# A nanobody on the helical face of a YecA family protein

Let us begin with the surface that the binder covered. On the target, a bacterial YecA family protein, it was a patch of helices and a connecting loop, where acidic side chains lay beside leucines and isoleucines. Every structure and every effect on binding described here came from computation, with nothing measured at the bench.

The target sequence was: MPSGDNALDFATISDIFLAHGSLQSPAFFDGYLCARLALEDISAEDWLGQICAALGVEEPATREDAEKLLAWRSMAKERLDAQEMSFEPLLPDELFSLAERAQSLALWCQGFHEVVGEVDHDQRSRWSTPLQEGVSDIEQLSRIDDDIEESSENENDLFALTEHARMTALMLYVEQHPGQPDVEKPEQSFEEGLKEEGLDGEDGEPRH

The starting nanobody was: EVQLVESGGGLVQAGGSLRLSCVASGIILRDHRMAWYRQPPGNERDWVATIWGIAKIYADSVKGRFTVSRDNAKNTLYLQMNSLEPEDTATYYCWDYDSKIWGQGTLVTVSS

Modelled complex:
Amino acid sequence: MPSGDNALDFATISDIFLAHGSLQSPAFFDGYLCARLALEDISAEDWLGQICAALGVEEPATREDAEKLLAWRSMAKERLDAQEMSFEPLLPDELFSLAERAQSLALWCQGFHEVVGEVDHDQRSRWSTPLQEGVSDIEQLSRIDDDIEESSENENDLFALTEHARMTALMLYVEQHPGQPDVEKPEQSFEEGLKEEGLDGEDGEPRH
Amino acid sequence: EVQLVESGGGLVQAGGSLRLSCVASGIILRDHRMAWYRQPPGNERDWVATIWGIAKIYADSVKGRFTVSRDNAKNTLYLQMNSLEPEDTATYYCWDYDSKIWGQGTLVTVSS
Repeated sequence: MPSGDNALDFATISDIFLAHGSLQSPAFFDGYLCARLALEDISAEDWLGQICAALGVEEPATREDAEKLLAWRSMAKERLDAQEMSFEPLLPDELFSLAERAQSLALWCQGFHEVVGEVDHDQRSRWSTPLQEGVSDIEQLSRIDDDIEESSENENDLFALTEHARMTALMLYVEQHPGQPDVEKPEQSFEEGLKEEGLDGEDGEPRH
Repeated sequence: EVQLVESGGGLVQAGGSLRLSCVASGIILRDHRMAWYRQPPGNERDWVATIWGIAKIYADSVKGRFTVSRDNAKNTLYLQMNSLEPEDTATYYCWDYDSKIWGQGTLVTVSS
């Protein structure tokens, strides 16, 4: 009953992948999942099918594995629906090295970018300026080199970059689901509006 | 006032190496997202590498040959360029994303 989070942490999903003969990272698929949930609200059936295809199987090896893979989607969707308060990318915790965590963030961004990169240019040009910038930043982060030194400064830097990726995913989700203000919020309703304070992109905006 | 001053360019044969420097003033370089760009003769500026906190990111054409780094005590950004090719010939600029300031550039010429 207690440890629901423990059952769905990075290590738990990694063990499922390994049991299916895959060394692929759950971080990649969590970024993919978050973008698919944001853009098309990917169904539990389609999610399971796509994970199984990526693992090279027709179905998960056990019922327990199937239930955990489906719970992964449900947890991500529920936390995105609850917005900023509970959503966190599925990434390794501090028991992993800084280099492993940074590479996992890059893989998360790669999965997210793979989905967002499918979106038509006209459609992306209508996203808010902050979202367009955040998506471009995710593409940069998807290519982080693994030459990482351990230090408390680098720990803080990784946290900040991870928060940037997290907020971009939330922003995409919220802009794609405008009819979902939290009516149970104790504070104030969220308006459908976008963050309209323009960050004027000057020339020199990198392509990456 | 923010200033970025590049140095270290020059003439080098293909296969050679150079290290470029970009000394920053008016900012704490570690706190900014910084990049190297290059402008080949008669062409647009192309992105080369970015350093953003812990993250180092490279264009595909230079990955494995170029390394971006910084020395926080000297407030200096570096680009180590190895295995240089004639196509690397360009004026190299550092760029500060946060202040939106370019340096004046340093010329690298790679001869065959």

Residues were numbered sequentially along each chain, without an antibody numbering scheme. From the binder's first variable loop, CDR1, Arg30 and Arg33 formed salt bridges with target Asp157 and Asp137, respectively. CDR2 supplied most of the packing, through Trp52 and residues 54 to 58. In CDR3, Tyr97 hydrogen-bonded to target Gln140.

At each step, a script made substitutions in the best binder so far, which we will call the parent.

## Step 1: Isoleucine 57 to leucine, tyrosine 97 to arginine

This pair was predicted to diminish binding. Leu57 still rested against target Gln140 and Arg143, while Arg97 traded the hydrogen bond to Gln140 for salt bridges with target Asp137 and Glu197. But the binder shifted, and its losses included framework Trp47's contact with target Arg143 and Lys56's backbone hydrogen bond to target Asp145. Neither substitution was kept.

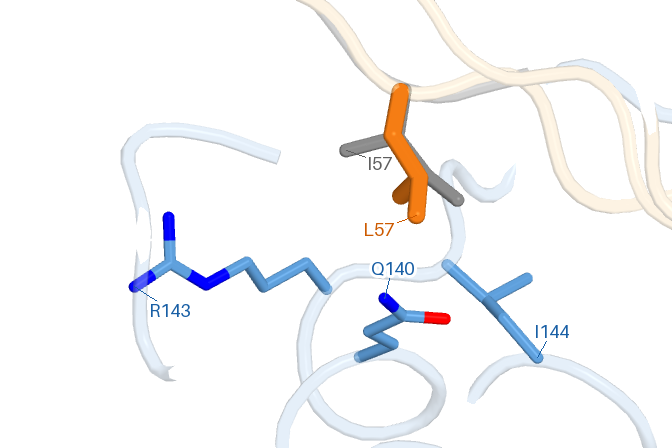
Isoleucine 57 to leucine, with the old binder laid onto the new pose, the old side chain gray, the new one orange, and target Gln140, Arg143 and Ile144 blue. Here and below, any dashes link polar atoms that lie close in one sampled model; some don't hold up in repeat predictions, and the text doesn't count them.

## Step 2: Isoleucine 57 to leucine

Alone, this substitution also ranked lower and was dropped. Leucine kept isoleucine's partners, yet the binder again moved, losing the links from its Arg33, Trp47 and Ile54 to target Gln140, Arg143 and Leu98, respectively. Moving a side chain's branch point was apparently enough to unsettle the fit.

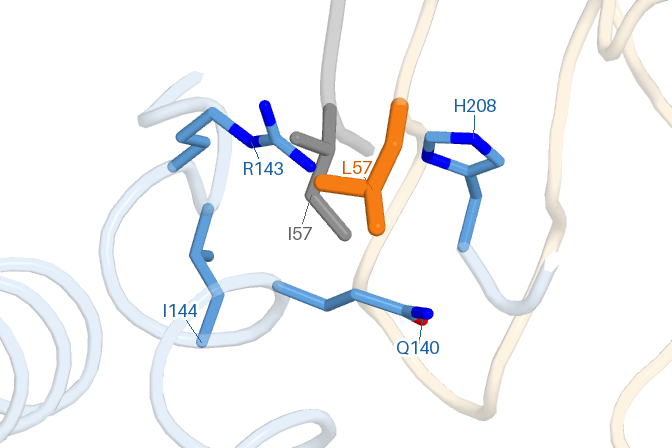
Isoleucine 57 to leucine, with target Gln140, Arg143, Ile144 and His208.

## Step 3: Lysine 56 to tyrosine, lysine 100 to threonine

By the model, this variant was far less likely to bind, and the parent stayed. Lys56 had held target Asp145 backbone to backbone and formed a salt bridge with Asp147, whereas Lys100 in CDR3 had no regular partner. The variant could not be placed reliably. Removing positive charge near an acidic surface may have mattered, but neither substitution could be singled out.

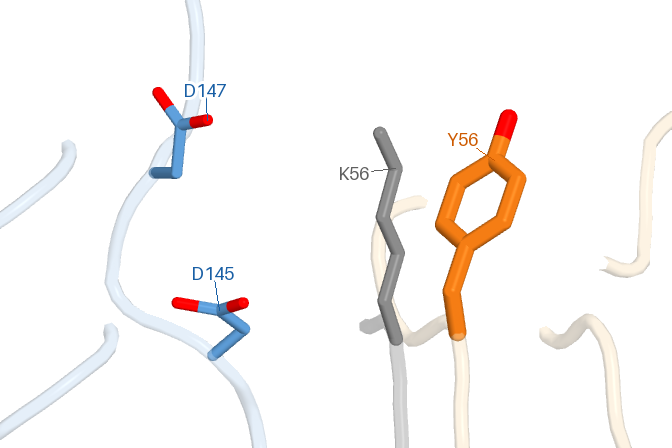
Lysine 56 to tyrosine, with target Asp145 and Asp147.

## Step 4: Isoleucine 54 to tyrosine, tyrosine 58 to asparagine

Together, these were predicted to boost binding. Ile54 had sat among target Leu98, Ile148, Asn154, Asp157 and Leu158. Tyr54 gave up Leu98, kept the others, reached Ala102 and Leu161, and added a backbone hydrogen bond to Asp157. Asn58 lost the old tyrosine's packing against target Asp145, while binder Ile57 picked up target Ile144. The ring at 54 probably filled its largely hydrophobic pocket better, although the substitutions were not tested apart. Both entered the new parent.

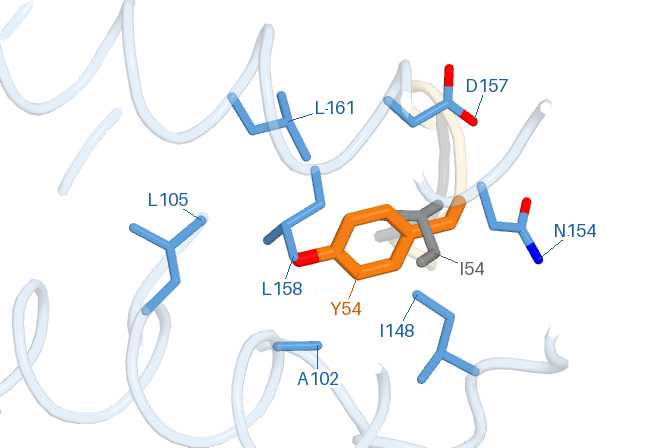
Isoleucine 54 to tyrosine, with target residues including Ala102, Ile148, Asp157, Leu158 and Leu161.

## Step 5: Asparagine 58 to leucine

The ranking was essentially unchanged, so asparagine stayed. Asn58 had made no lasting contact, and Leu58 only grazed target Arg143, though the binder shifted. With so little surface engaged, polarity here seemed to matter little.

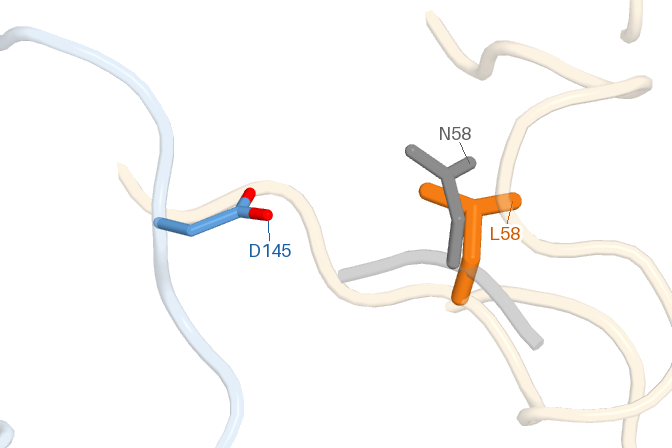
Asparagine 58 to leucine, with target Asp145.

## Step 6: Arginine 30 to tryptophan, glycine 53 to serine

These substitutions were expected to hurt and were left behind. In this parent, Arg30 lay against target Glu153 and formed salt bridges with both Glu153 and Asp157. Tryptophan found no consistent partner. In CDR2, Ser53 pressed on target Asp157, which glycine had only brushed, but binder Tyr54 lost its backbone hydrogen bond to that residue. Either change could have contributed.

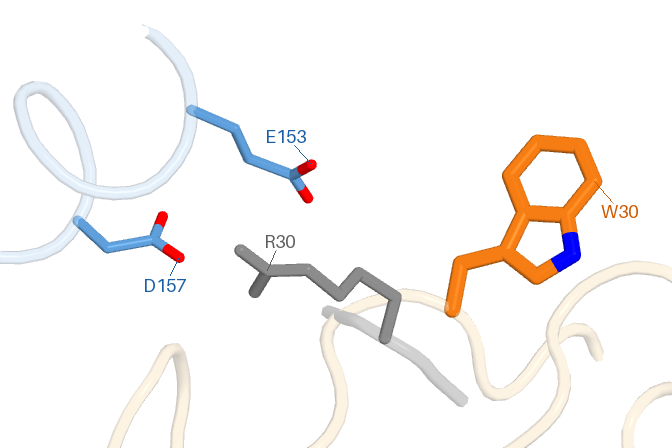
Arginine 30 to tryptophan, with target Glu153 and Asp157.

## Step 7: Arginine 30 to leucine, isoleucine 57 to valine

This design ranked lower than the parent, which was retained. Val57 preserved the packing against target Arg143 and Ile144, but Leu30 let go of target Glu153 and Asp157, and the binder moved. The missing salt bridges were the likelier cause, though valine's share was unknown.

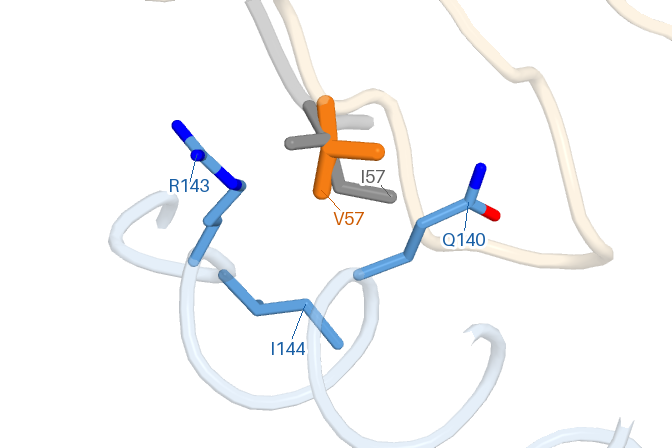
Isoleucine 57 to valine, with target Gln140, Arg143 and Ile144.

## Step 8: Tyrosine 54 to phenylalanine, tyrosine 97 to arginine

The model judged this variant more likely to bind, and it became the parent. Phe54 kept all of tyrosine's contacts, including the backbone hydrogen bond, so the hydroxyl looked dispensable. Arg97 left target Gln140 to form salt bridges with Glu133 and Asp137 and a hydrogen bond to Glu133's backbone. Binder Trp47 gained contact with target Gln140. Recall that Arg97 had appeared in step 1 alongside a leucine that ranked lower even alone: a rejected pair need not rule out both members.

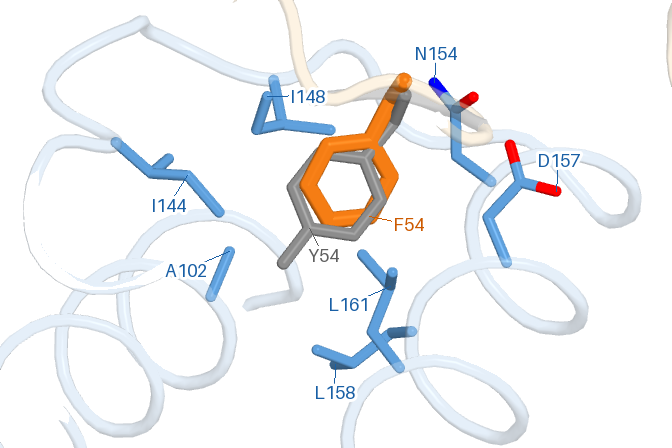
Tyrosine 54 to phenylalanine, with target residues including Ala102, Ile148, Asp157, Leu158 and Leu161.

## Step 9: Isoleucine 57 to valine, asparagine 58 to leucine

Predicted binding stayed about level, and neither substitution was adopted. The binder shifted, and Val57 added target Ile144 to isoleucine's contacts with Gln140 and Arg143. Residue 58 merely skimmed target Arg143, before and after. An additional contact was thus no guarantee of a higher rank.

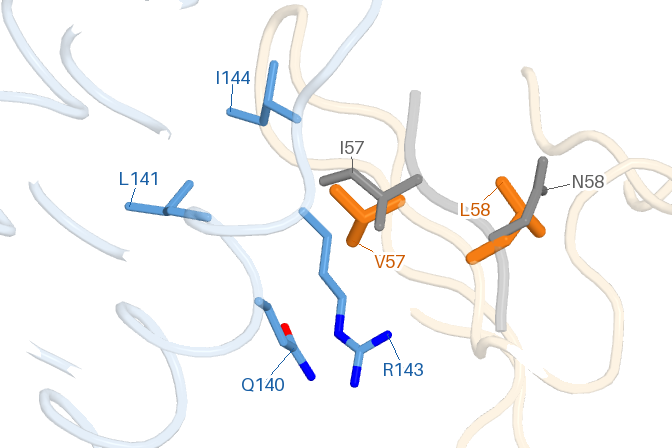
Isoleucine 57 to valine and asparagine 58 to leucine, with target Gln140, Leu141, Arg143 and Ile144.

## Step 10: Arginine 33 to phenylalanine

This substitution was predicted to diminish binding, so arginine remained. The ring could lean on target Asp137 but could not replace the salt bridge to it. Binder Arg97 also lost its bridge to target Glu133. This acidic stretch seemed to favor a positive charge over aromatic bulk.

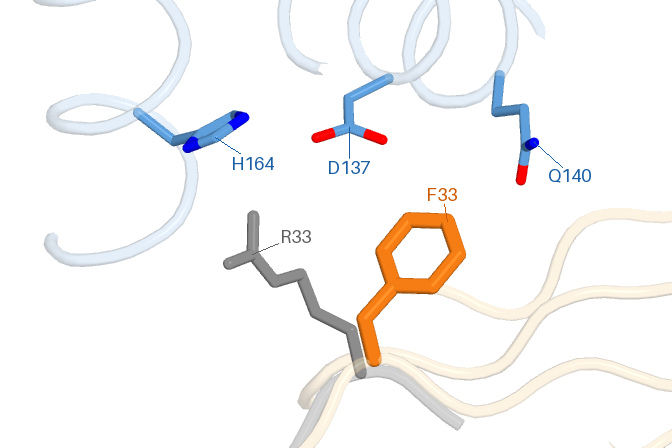
Arginine 33 to phenylalanine, with target Asp137, Gln140 and His164.

## Step 11: Phenylalanine 54 to alanine

Alanine ranked lower and was discarded. It still touched target Asn154 and Asp157 and kept the backbone hydrogen bond, but no longer reached Ala102, Ile148, Leu158 or Leu161. A salt bridge from binder framework Asp60 to target Arg143 also disappeared. The ring's value therefore appeared to lie in burying hydrophobic surface.

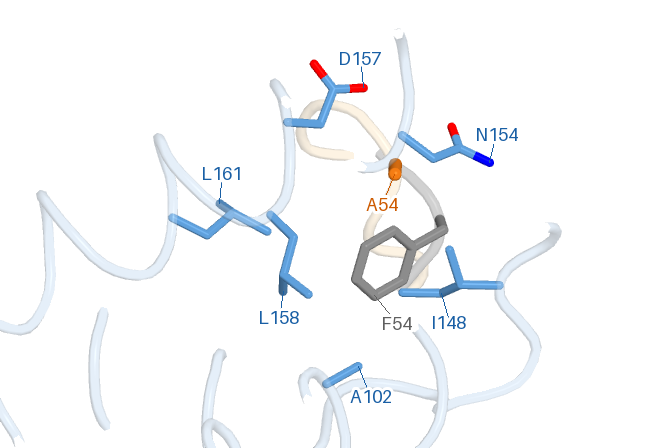
Phenylalanine 54 to alanine, with target residues including Ala102, Ile148, Leu158 and Leu161.

## Step 12: Arginine 30 to phenylalanine

The change was expected to hurt, and the parent stood. Phe30 had no stable hold on the target, where arginine had paired with Glu153 and Asp157. This time position 30 changed alone, supporting the inference that its lost charge had also mattered in steps 6 and 7.

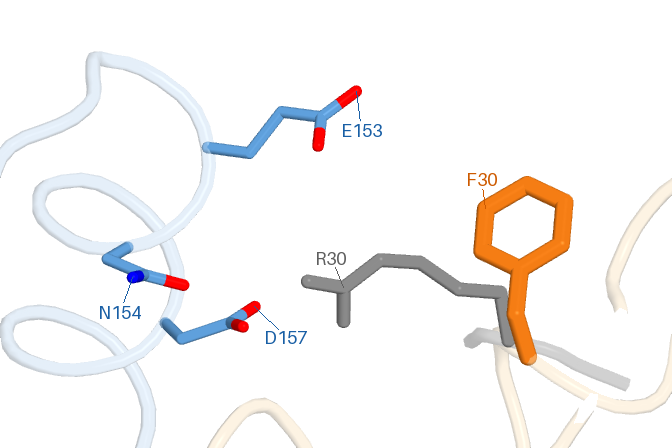
Arginine 30 to phenylalanine, with target Glu153, Asn154 and Asp157.

## Step 13: Arginine 30 to histidine, phenylalanine 54 to aspartate

This pair ranked far lower and was rejected. No dependable arrangement of the complex emerged, leaving only the old contacts to reason from. Histidine, shorter and mostly neutral, was probably a poor partner for target Glu153 and Asp157. Aspartate would have brought a negative charge into the ring's pocket, beside that same Asp157.

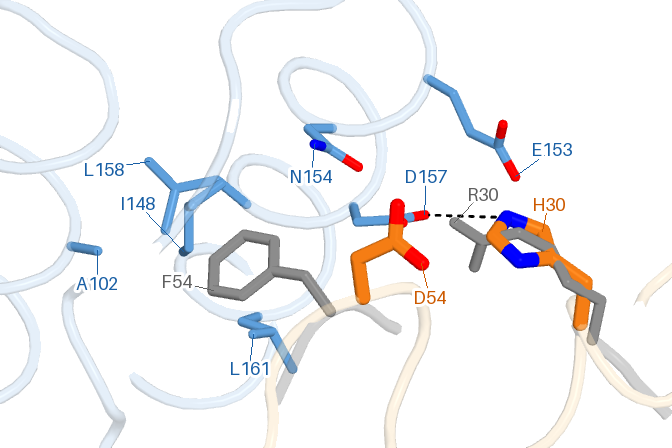
Phenylalanine 54 to aspartate and arginine 30 to histidine, with target residues including Glu153, Asp157, Leu158 and Leu161.

## Step 14: Arginine 33 to histidine, tryptophan 52 to aspartate

Binding was predicted to diminish sharply, and neither substitution went forward. Arg33 had paired with target Asp137, while Trp52 had covered target Asp137, Leu141, Leu161 and His164. The variant's position was too uncertain to read new contacts. Lost packing, a lost salt bridge and repulsion between acids were all plausible causes.

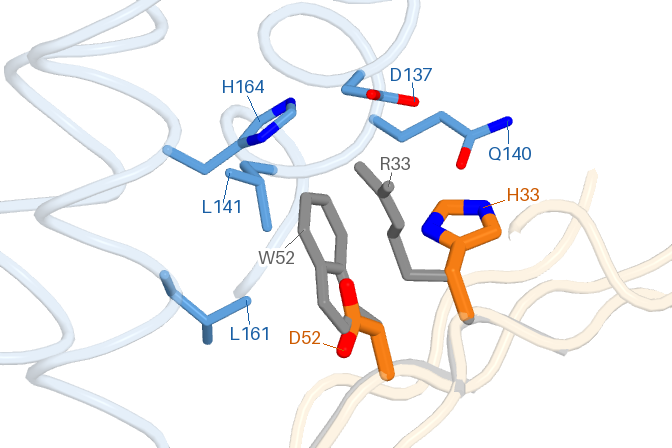
Tryptophan 52 to aspartate and arginine 33 to histidine, with the variant laid onto the earlier design's pose beside target Asp137, Gln140, Leu141, Leu161 and His164.

## Step 15: Phenylalanine 54 to lysine

Lysine made the design much less likely to bind, by the model, so phenylalanine stayed. Lys54 kept the backbone hydrogen bond but abandoned the pocket for a salt bridge with target Glu153. Meanwhile, binder Arg30 lost its bridges to target Glu153 and Asp157. The new charge apparently displaced an existing one while leaving the pocket unfilled.

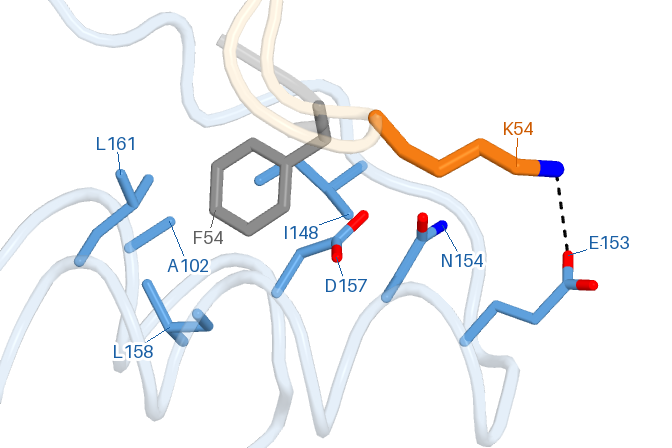
Phenylalanine 54 to lysine, with target residues including Ile148, Glu153, Asp157 and Leu161.

## Step 16: Alanine 55 to tyrosine

This substitution was expected to hurt badly and was not kept. Alanine's methyl group had nestled against target Ile144, and with tyrosine the model found no convincing placement for the binder. Most likely there was no room for a ring.

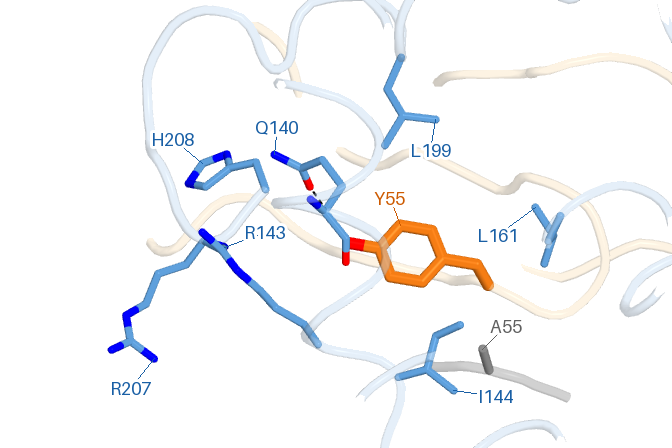
Alanine 55 to tyrosine, with target residues including Gln140, Arg143, Ile144 and Leu161.

## Step 17: Glycine 53 to arginine, isoleucine 57 to methionine

The variant ranked about even with the parent and did not replace it. Where glycine had hardly met target Asp157, Arg53 formed a salt bridge and lay against Asp157, Ala160 and Leu161. Met57 added target Leu141 and Ile144 to isoleucine's contacts, and binder Lys56 regained its backbone hydrogen bond with target Asp145. These richer contacts did not explain the flat result.

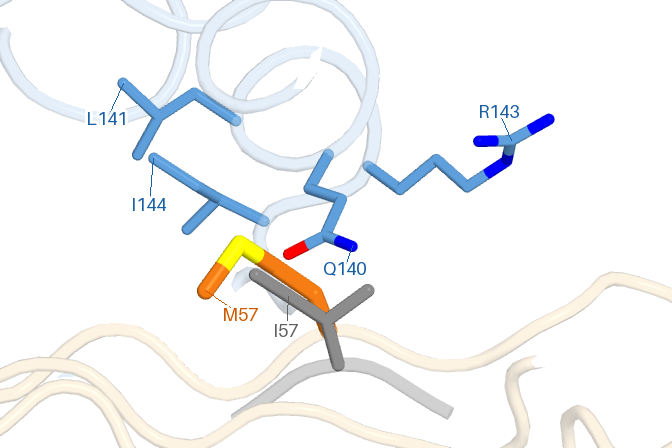
Isoleucine 57 to methionine, with target Gln140, Leu141, Arg143 and Ile144.

## Step 18: Isoleucine 57 to methionine

By itself, methionine was predicted to boost binding, and it was carried forward. It again kept target Gln140 and Arg143 while adding Leu141 and Ile144. The backbone bond from binder Lys56 to target Asp145 returned, and binder Arg97 settled against target Asp137. The flexible, unbranched chain probably suited this spot, reaching target Leu141 as isoleucine, leucine and valine had not. By comparison, Arg53 seemed to have canceled this benefit in step 17.

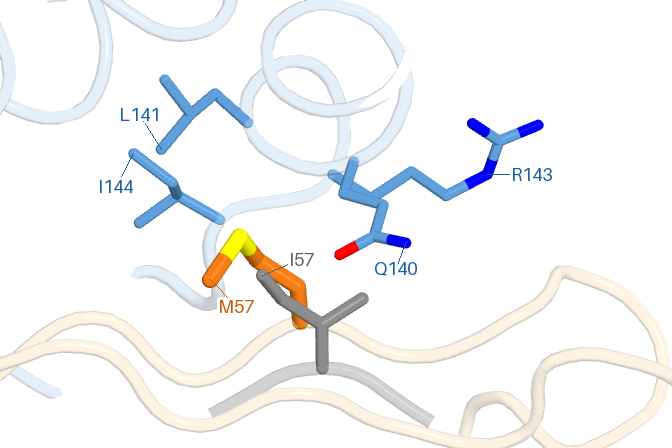
Isoleucine 57 to methionine, beside target Gln140, Leu141, Arg143 and Ile144.

## What the target wanted from a binder

The design from step 18 was the best overall. It ranked far higher than the start, with a confidently predicted interface. Its net substitutions were isoleucine 54 to phenylalanine, isoleucine 57 to methionine, tyrosine 58 to asparagine and tyrosine 97 to arginine.

Its sequence was: EVQLVESGGGLVQAGGSLRLSCVASGIILRDHRMAWYRQPPGNERDWVATIWGFAKMNADSVKGRFTVSRDNAKNTLYLQMNSLEPEDTATYYCWDRDSKIWGQGTLVTVSS

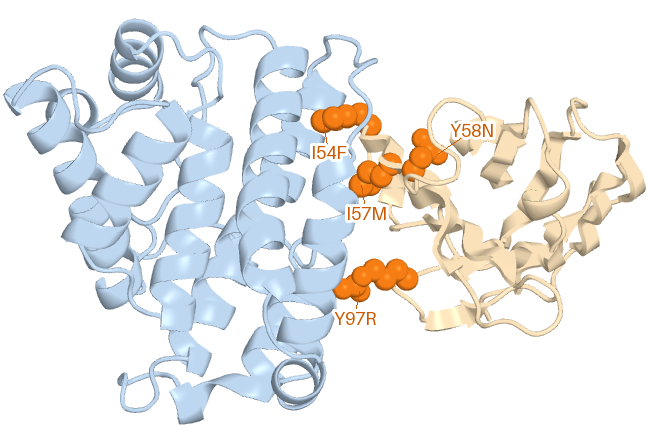
The whole final complex, with the target pale blue, the binder pale orange and the side chains that differ from the start as orange spheres.

So what should we take away? The predictions favored a hydrophobic center in the binder's CDR2: an aromatic ring at 54 in the pocket around target Leu158, tryptophan at 52 across target Leu141, Leu161 and His164, a small alanine at 55 against target Ile144, and methionine at 57.

Around that center, they favored arginines facing the target's acids, with binder Arg30 meeting Glu153 and Asp157, Arg33 meeting Asp137, and Arg97 meeting Glu133 and Asp137. The evidence for Trp52 and Arg97 was less direct, since neither position was changed alone. Binder position 58 tolerated asparagine or leucine, and nothing tried at 53 improved on glycine.

The predictions argued against a tiny or charged side chain at binder position 54, a bulky ring at 55, leucine at 57, and hydrophobic replacements for Arg30 or Arg33. Even on this acidic surface, they favored positive charge only where it could reach a partner while leaving the hydrophobic center filled.